Mutating a nanobody against a GIY-YIG domain protein

The target is a GIY-YIG domain-containing protein from Euryarchaeota.

Target sequence: MRGIYTLILGLEHVIRIRVGSIGEILFPEGYYAYTGSARGPGGFKRISRHVAVMNGDNSTRRWHIDYLLPHATLRDVITTATDMDLECEAAKRIGAYCISVPRFGCTDCRCPSHLHYSSSYTEMLSACRKAHRDLLRDL

Starting nanobody, numbered sequentially along the chain: EVQLVESGGGLVQPGGSLTLSCAASGFTFSIRMMAWYRQAPGKKRELVAFIWSGGSTLFMDSVKGRFTISRDNAKNSVYLQMNSLRAEDTAVYYCAAQSGDGGPLSWGQGTLVTVSS

Predicted complex (target, then binder):
């Protein structure tokens, strides 16, 4: 079983980070939603890798998110079990309510972004929950 | 000072149950990810379960359906309910927390669980 997941991250202070080939990005304090997909039940291996990057156990910097994770608190993770390729659809739905970080995580797709921002935790959590709840409704 | 204190480990027969507790202090517990890890003799430490501040959870495959994890923000505590225990669950169980913005996890000293006939 594959899955779509969204990490809800917190930044407690503004930070400037060089993110691979995108270059330098200024990240204001607030909340960020990173949307990805993974194989395996609930995305356990992929999410475990993200935590390892966050805590310094994995120093690999392969994906754009790898540059942000070491500076962030992981506040929640929302998952949807599906074999359908719906990662971009989930990201687009979150982007309807939250500000897109342009081209973040979009190396292989046409989505505007896989990373979204809000200054409100409640707004972010609601947007992510709604996106995942509605993801399979119109199928 | 960040402190994580585990309790509740012990000897239990296969098929038995055990509840582990972890009391946390020294950081803002209610907004932080908490986890249980375990390390069997001669093995690498492995993640067992996550619980996030919003209450969502994730488990490794071998314990899914047998273990549950919960948190009580009023008591700054996280719990691991272990049911249908097997010999392969024998390990030292560690509570872990993301106690700050990024960086290494904070760890407890561990509590031993032995599952044996």
């Amino acid at each position: 079983m594959r899955g779509i997941y969204t990490l809800i991250l917190g930044l407690e202070h503004v930070i400037r980070i060089r993110v691979g080939s995108i270059g330098e990005i200024l990240f204001p304090e607030g909340y960020y939603a990173y949307t990805g997909s993974a194989r395996g039940p609930g995305g356990f291996k992929r999410i475990s890798r993200h935590v390892a990057v966050m805590n310094g156990d994995n120093s690999t910097r392969r994906w754009h998110i790898d540059y942000l994770l070491p500076h962030a608190t992981l506040r929640d993770v929302i998952t949807t079990a599906t074999d359908m390729d719906l990662e971009c659809e989930a990201a687009k739905r979150i982007g309807a309510y939250c500000i897109s970080v342009p081209r973040f995580g979009c190396t292989d797709c046409r989505c505007p972004s896989h990373l979204h921002y809000s200054s409100s935790y409640t707004e972010m959590l609601s947007a992510c929950r709604k996106a995942h709840r509605d993801l399979l409704r119109d199928l | 000072e960040v402190q994580l204190v585990e309790s509740g480990g012990g000897l239990v027969q296969p098929g038995g149950s055990l509840t582990l507790s972890c009391a946390a202090s020294g950081f803002t517990f209610s907004i932080r990810m908490m986890a249980w890890y375990r390390q069997a003799p001669g093995k690498k430490r492995e993640l067992v379960a996550f619980i996030w501040s919003g209450g969502s959870t994730l488990f490794m495959d071998s314990v899914k359906g047998r273990f549950t994890i919960s948190r009580d923000n009023a008591k700054n505590s996280v719990y691991l309910q272990m049911n249908s225990l097997r010999a392969e669950d024998t390990a030292v169980y560690y509570c872990a927390a993301q106690s700050g913005d990024g960086g290494p996890l904070s760890w407890g000293q561990g509590t031993l669980v032995t599952v044996s006939s």

Every structure here is a computed model, and every effect on binding is predicted from those models rather than measured.

Round 1. Is R32→W likely to make the binder stickier toward the target? Prediction: No, likely far less sticky. In CDR1, the binder's R32 rests against target T73 and hydrogen-bonds to it. With tryptophan there, the nanobody has no reliable modelled placement, so there are no new contacts to compare. A rigid, bulky ring may fit poorly where a flexible polar chain lay. The starting sequence remains the working design.

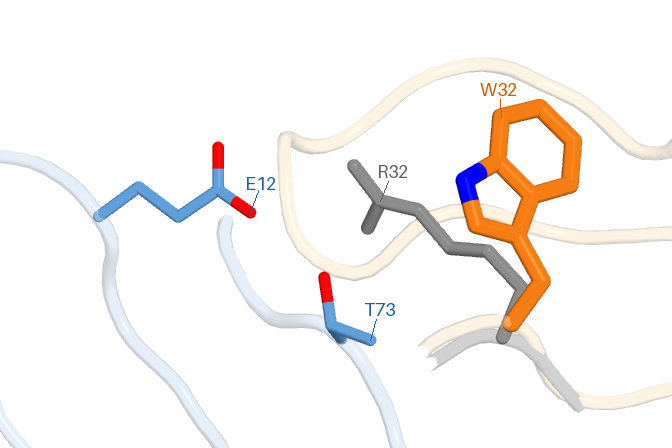
R32→W laid onto the earlier pose near target E12 and T73, with the old side chain gray, the new one orange and target residues blue. Here and below, any dashes link polar atoms that lie close in one sampled model; the text follows the consensus of the predictions, so the two can differ.

Round 2. What does W52→T do to binding? Prediction: Improves it greatly. The CDR2 tryptophan spreads over target I47 and the strand from L74 to V77. Threonine still covers L74, R75 and D76, and adds a hydrogen bond to the R75 backbone. Binder F50 now reaches target I47 and L74, and binder M33 reaches L74, although the binder's R32 and S53 give up contacts. The smaller residue probably lets its neighbours settle against the target. W52→T enters the working design.

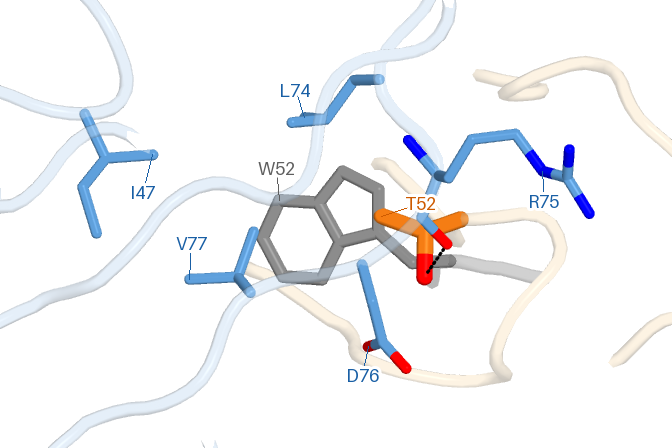
W52→T with target I47, L74, R75, D76 and V77.

Round 3. Is the effect of I31→S/L105→Y on affinity positive, negative, or null? Prediction: Positive. In CDR1, serine only grazes target R75, which isoleucine leaned on. In CDR3, tyrosine lies against target N55 just as leucine did. Some contacts disappear elsewhere, including a salt bridge from binder R32 to target E12. The contacts do not explain the gain, and neither mutation can be credited alone. Both are carried forward.

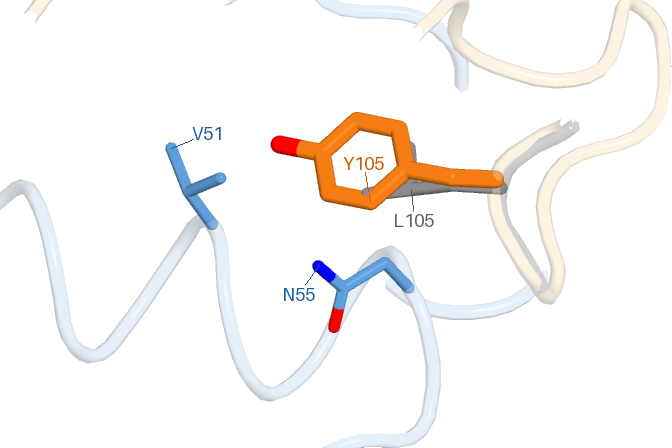
L105→Y beside target V51 and N55.

Round 4. Is D101→N/Y105→G likely to make the binder stickier? Prediction: No, likely less sticky. Asparagine removes a negative charge from beside target E12, and glycine trades the tyrosine's packing for a backbone hydrogen bond with target N55. However, binder Y37 loses its bond to N55, and binder G103 loses its backbone bonds to target M54 and P70. A shift in CDR3 may outweigh any relief from charge repulsion. The pair is dropped.

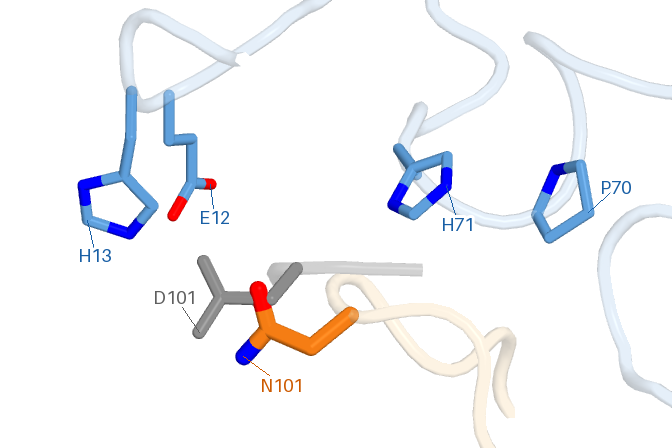
D101→N among target E12, H13, P70 and H71.

Round 5. What does S31→I/D101→N do to binding? Prediction: Essentially nothing. Isoleucine regains its contact with target R75, while asparagine ends the like-charge pairing with target E12 and settles against H13. Binder R32 also recovers its salt bridge. These changes look favorable yet bring no net benefit, which suggests that the charge on binder D101 is no great burden. The working design is unchanged.

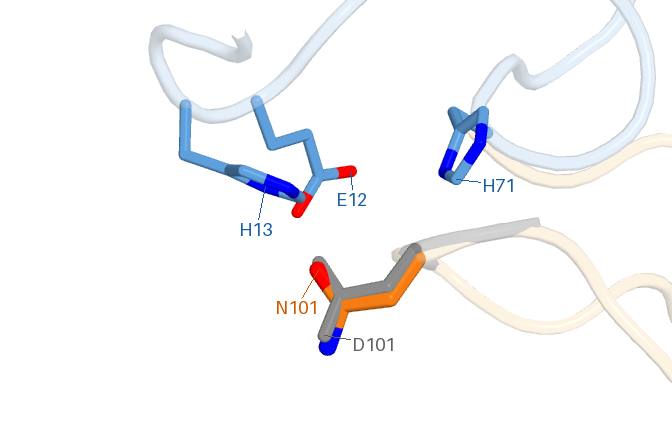
D101→N with target E12, H13 and H71.

Round 6. Is the effect of M33→I/S56→N on affinity positive, negative, or null? Prediction: Strongly negative. In CDR1, isoleucine presses on target L74, which methionine only brushed. In CDR2, asparagine keeps serine's hydrogen bonds to target D76 and the V77 backbone but no longer nestles against V77. Binder F50 also loses target V51 and L74. Disturbed hydrophobic packing is a plausible cause, though either mutation could be responsible. Neither is kept.

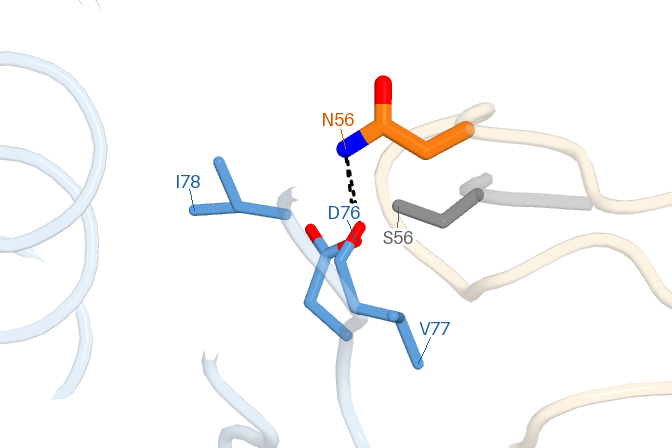
S56→N next to target D76, V77 and I78.

Round 7. Is S53→L/G103→A likely to make the binder stickier? Prediction: No, likely much less sticky. Leucine makes fuller contact with target R75 than the CDR2 serine did. In CDR3, alanine forfeits glycine's backbone hydrogen bonds to target M54 and P70 and finds no lasting partner, though binder G102 picks up a bond to P70. Glycine may allow a loop shape that alanine resists, but the two mutations are not tested apart. Both are discarded.

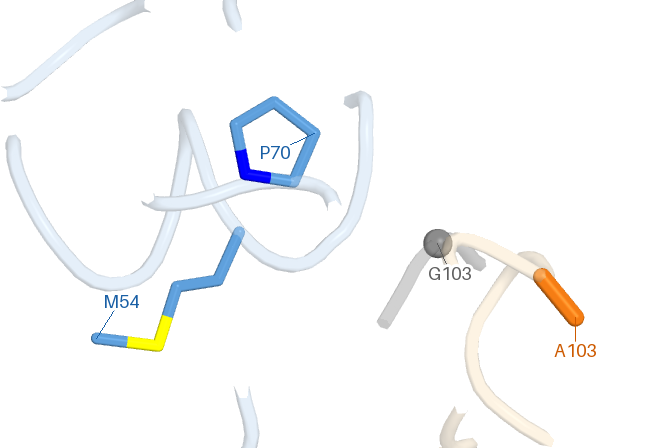
G103→A near target M54 and P70.

Round 8. What does Y105→G alone do to binding? Prediction: It has no clear effect. The ring's contact with target N55 gives way to a backbone hydrogen bond with the same residue. Binder M33 and L47 gain packing, while binder S56 and G103 each lose a hydrogen bond. The tyrosine appears dispensable here, so its removal alone does not account for round 4. The working design retains Y105.

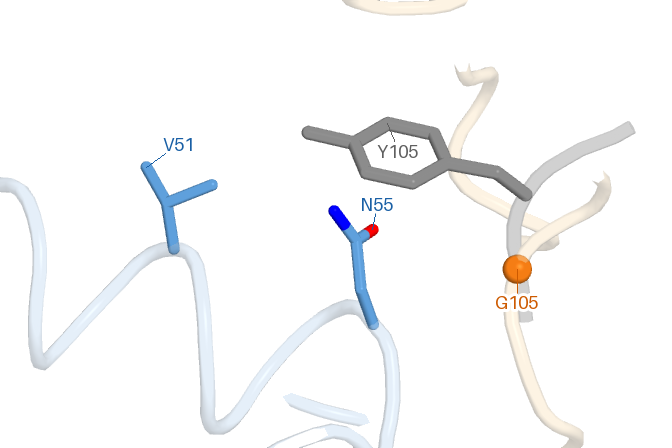
Y105→G beside target V51 and N55.

Round 9. Is the effect of S31→I/G102→F on affinity positive, negative, or null? Prediction: Negative, by a wide margin. Isoleucine again leans on target R75. The CDR3 glycine skims target M54 and the stretch from P70 to T73, whereas phenylalanine sits against H71, and neighbouring binder G103 loses its backbone bonds to M54 and P70. Since S31→I was part of a neutral pair in round 5, suspicion falls on the phenylalanine. Neither mutation is adopted.

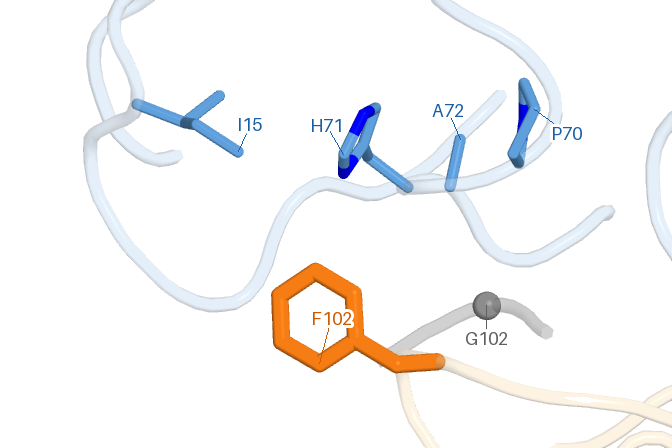
G102→F with target I15, P70, H71 and A72.

Round 10. Is P104→L likely to make the binder stickier? Prediction: Yes, likely stickier. The CDR3 proline hardly reaches target N55, while leucine rests against it. Binder G103 swaps its backbone bond with target M54 for one with A72, binder R32 regains the salt bridge to target E12, and binder S53 bonds to target R75. Removing proline's ring may free the loop to settle while the longer side chain adds contact. P104→L joins the working design.

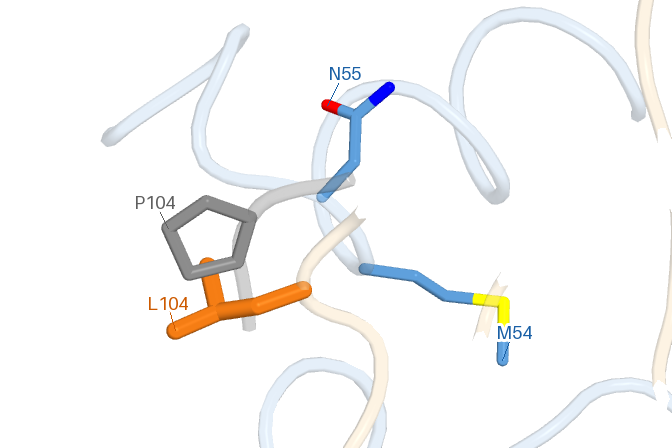
P104→L alongside target M54 and N55.

Round 11. What does T52→V/G102→R do to binding? Prediction: Impairs it. Valine resembles threonine in shape and keeps the packing along target L74 to D76, but lacks the hydroxyl to hydrogen-bond with D76. Binder S53 and G54 also lose bonds to target R75. Arginine, like glycine, merely skims target P70 to T73, and binder G103 loses its bond to P70. Lost hydrogen bonding in either loop could explain the decline. The pair is set aside.

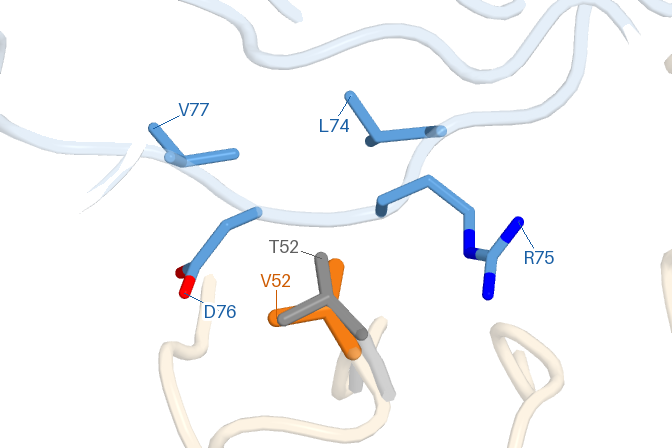
T52→V against target L74, R75, D76 and V77.

Round 12. Is the effect of G102→F alone on affinity positive, negative, or null? Prediction: Strongly negative. Glycine's light contact with target P70 to T73 is replaced by a ring lying on H71, and binder G103 again loses its backbone bond to P70. That bond disappears with arginine at 102 as well, so a large side chain here probably keeps CDR3 from fitting closely against the target loop. The working design keeps its glycine.

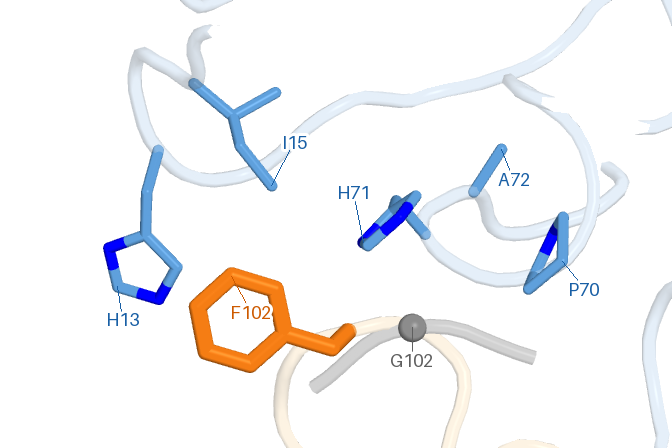
G102→F among target H13, I15, P70, H71 and A72.

Round 13. Is T52→I/G102→F likely to make the binder stickier? Prediction: No, likely far less sticky. Isoleucine, like valine, covers target L74 to D76 without bonding to D76, and binder S53 and G54 lose their hydrogen bonds to target R75. Phenylalanine this time meets target H13. Because G102→F is so costly by itself, the isoleucine's share is unclear, but it offers no rescue. Neither mutation goes forward.

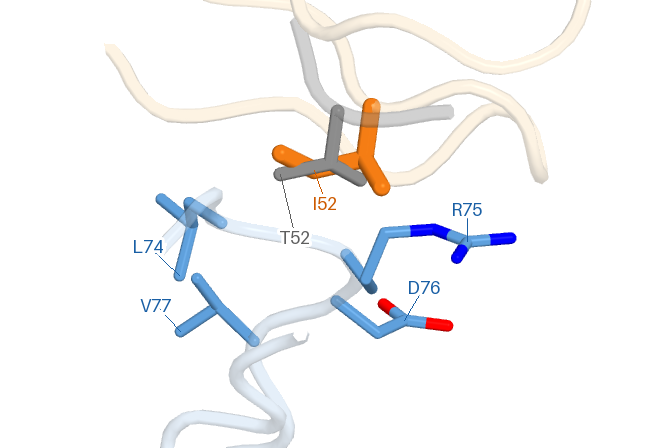
T52→I against target L74, R75, D76 and V77.

Round 14. What does L104→Q do to binding? Prediction: Leaves it about the same. Leucine sits against target N55, whereas glutamine makes only glancing contact with M54, N55 and G56. Leucine's packing therefore seems unnecessary, and the gain in round 10 may owe more to removing proline's backbone constraint than to adding a hydrophobic group. L104 stays in the working design.

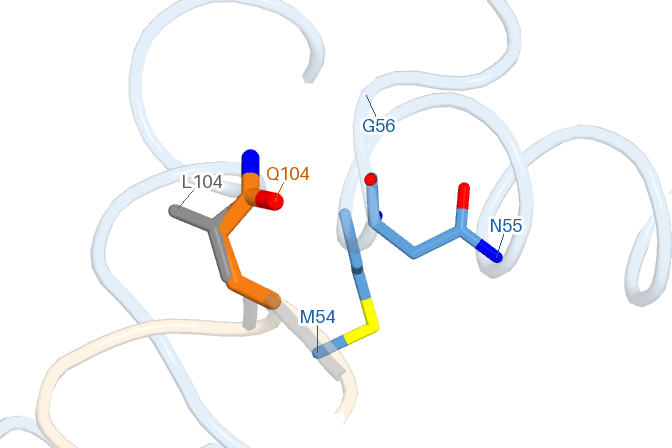
L104→Q near target M54, N55 and G56.

Round 15. Is the effect of Q98→H/Y105→K on affinity positive, negative, or null? Prediction: Sharply negative. The CDR3 glutamine lies on target T73 and hydrogen-bonds to the L74 backbone. Histidine leaves that strand for target N55, while lysine gives up the tyrosine's contact with N55 and holds on to nothing else. Binder S53 and G103 also lose bonds to the target backbone. A looser hold on the strand may matter, but neither mutation is isolated. Both are dropped.

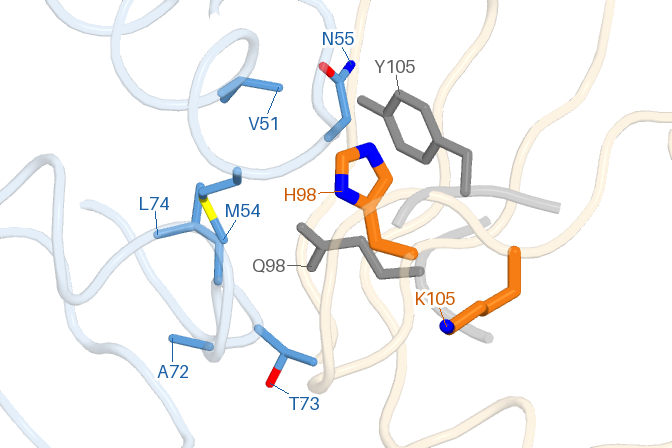
Q98→H/Y105→K with target V51, M54, N55, A72, T73 and L74.

Round 16. Is R32→Y/Y105→W likely to make the binder stickier? Prediction: No, likely unchanged. Tyrosine replaces the salt bridge to target E12 with a hydrogen bond and lies against E12 and T73. Tryptophan extends beyond target N55 to V51 and M54, bonding to the M54 backbone. Binder G103, however, loses its bonds to target P70 and A72, which may cancel these gains. Position 32 can evidently take a ring in this setting, so round 1 is no general verdict on aromatics. The working design stands.

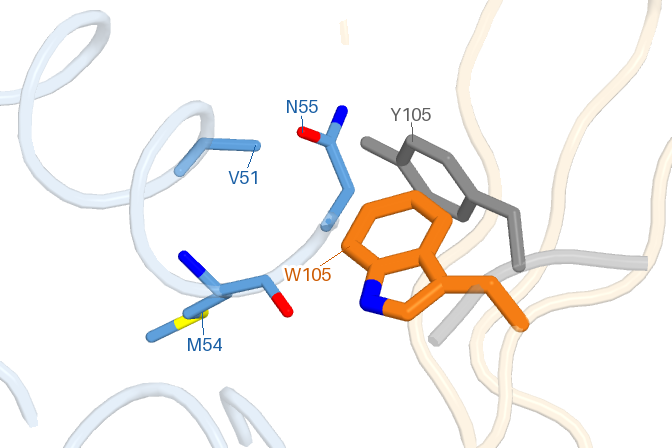
Y105→W beside target V51, M54 and N55.

Round 17. What does Q98→N do to binding? Prediction: Little or nothing. Asparagine, one carbon shorter, gives up target T73 and the L74 backbone, instead hydrogen-bonding to R75 and resting against R75 and Y121. The whole nanobody adopts a different pose, however, so this does not show that the two amides are interchangeable within one interface. Q98 is retained.

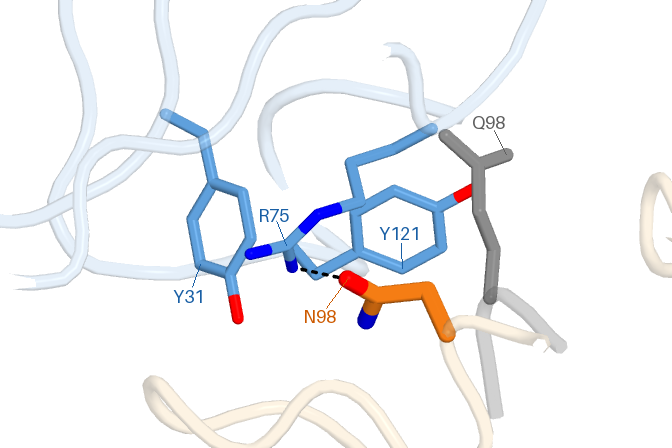
Q98→N with target Y31, R75 and Y121, the old binder laid onto the new pose.

Round 18. Is the effect of S56→R on affinity positive, negative, or null? Prediction: Strongly negative. Serine tucks against target V77 and hydrogen-bonds to its backbone and to D76. Arginine might seem a natural partner for that aspartate, but the nanobody moves to another pose, where the new side chain only brushes target M1, F44 and T79. Together with round 6, this suggests a snug site suited to a small polar residue. The mutation is not kept.

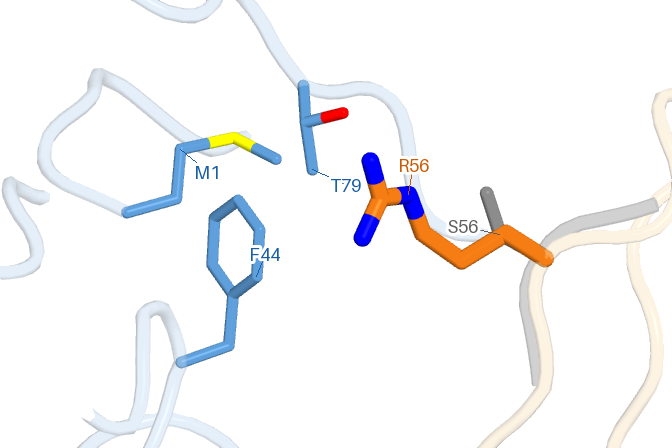
S56→R with target M1, F44 and T79, the old binder laid onto the new pose.

The best design overall is the one from round 10, carrying I31→S/W52→T/P104→L/L105→Y. It is predicted to bind far better than the starting nanobody, and its interface is modelled with confidence.

Final sequence: EVQLVESGGGLVQPGGSLTLSCAASGFTFSSRMMAWYRQAPGKKRELVAFITSGGSTLFMDSVKGRFTISRDNAKNSVYLQMNSLRAEDTAVYYCAAQSGDGGLYSWGQGTLVTVSS

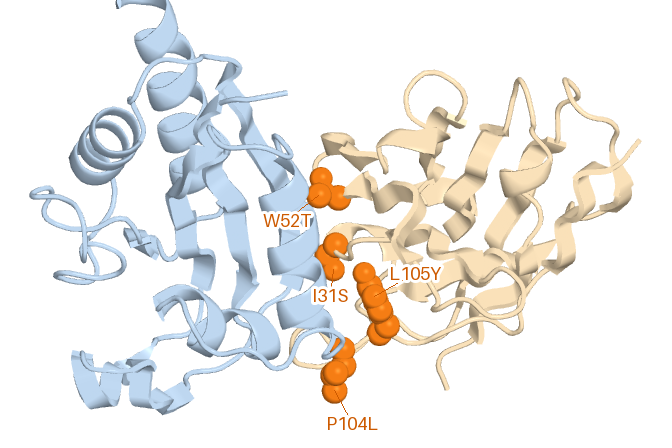
The whole final complex, with the target pale blue, the binder pale orange and the side chains that differ from the start as orange spheres.

So what does this target want from a binder? Along its strand from T73 to V77, the predictions favor small CDR2 residues that can hydrogen-bond: threonine at 52, serine at 53 and 56, and glycine at 54. The clearest single gain comes from threonine in place of tryptophan at 52. Beside them, binder F50 and L58 supply hydrophobic contact around target I47, while binder Q98 reaches the strand's backbone and binder R32 pairs with target E12.

Against the target's P70 to A72 loop, the predictions favor glycines at binder positions 102 and 103, with the firmer evidence for 102. Target N55, met by binder Y37, L104 and Y105, is more forgiving: leucine or glutamine serves at 104, and position 105 can accept very different sizes.

The things to avoid, on these predictions, are tryptophan at binder positions 32 and 52, larger residues at 56 and 102, and proline at 104. Purely hydrophobic replacements for T52 are also doubtful, though they appear only alongside other mutations. Overall, the models favor a close, hydrogen-bonded fit to the target's backbone over added bulk.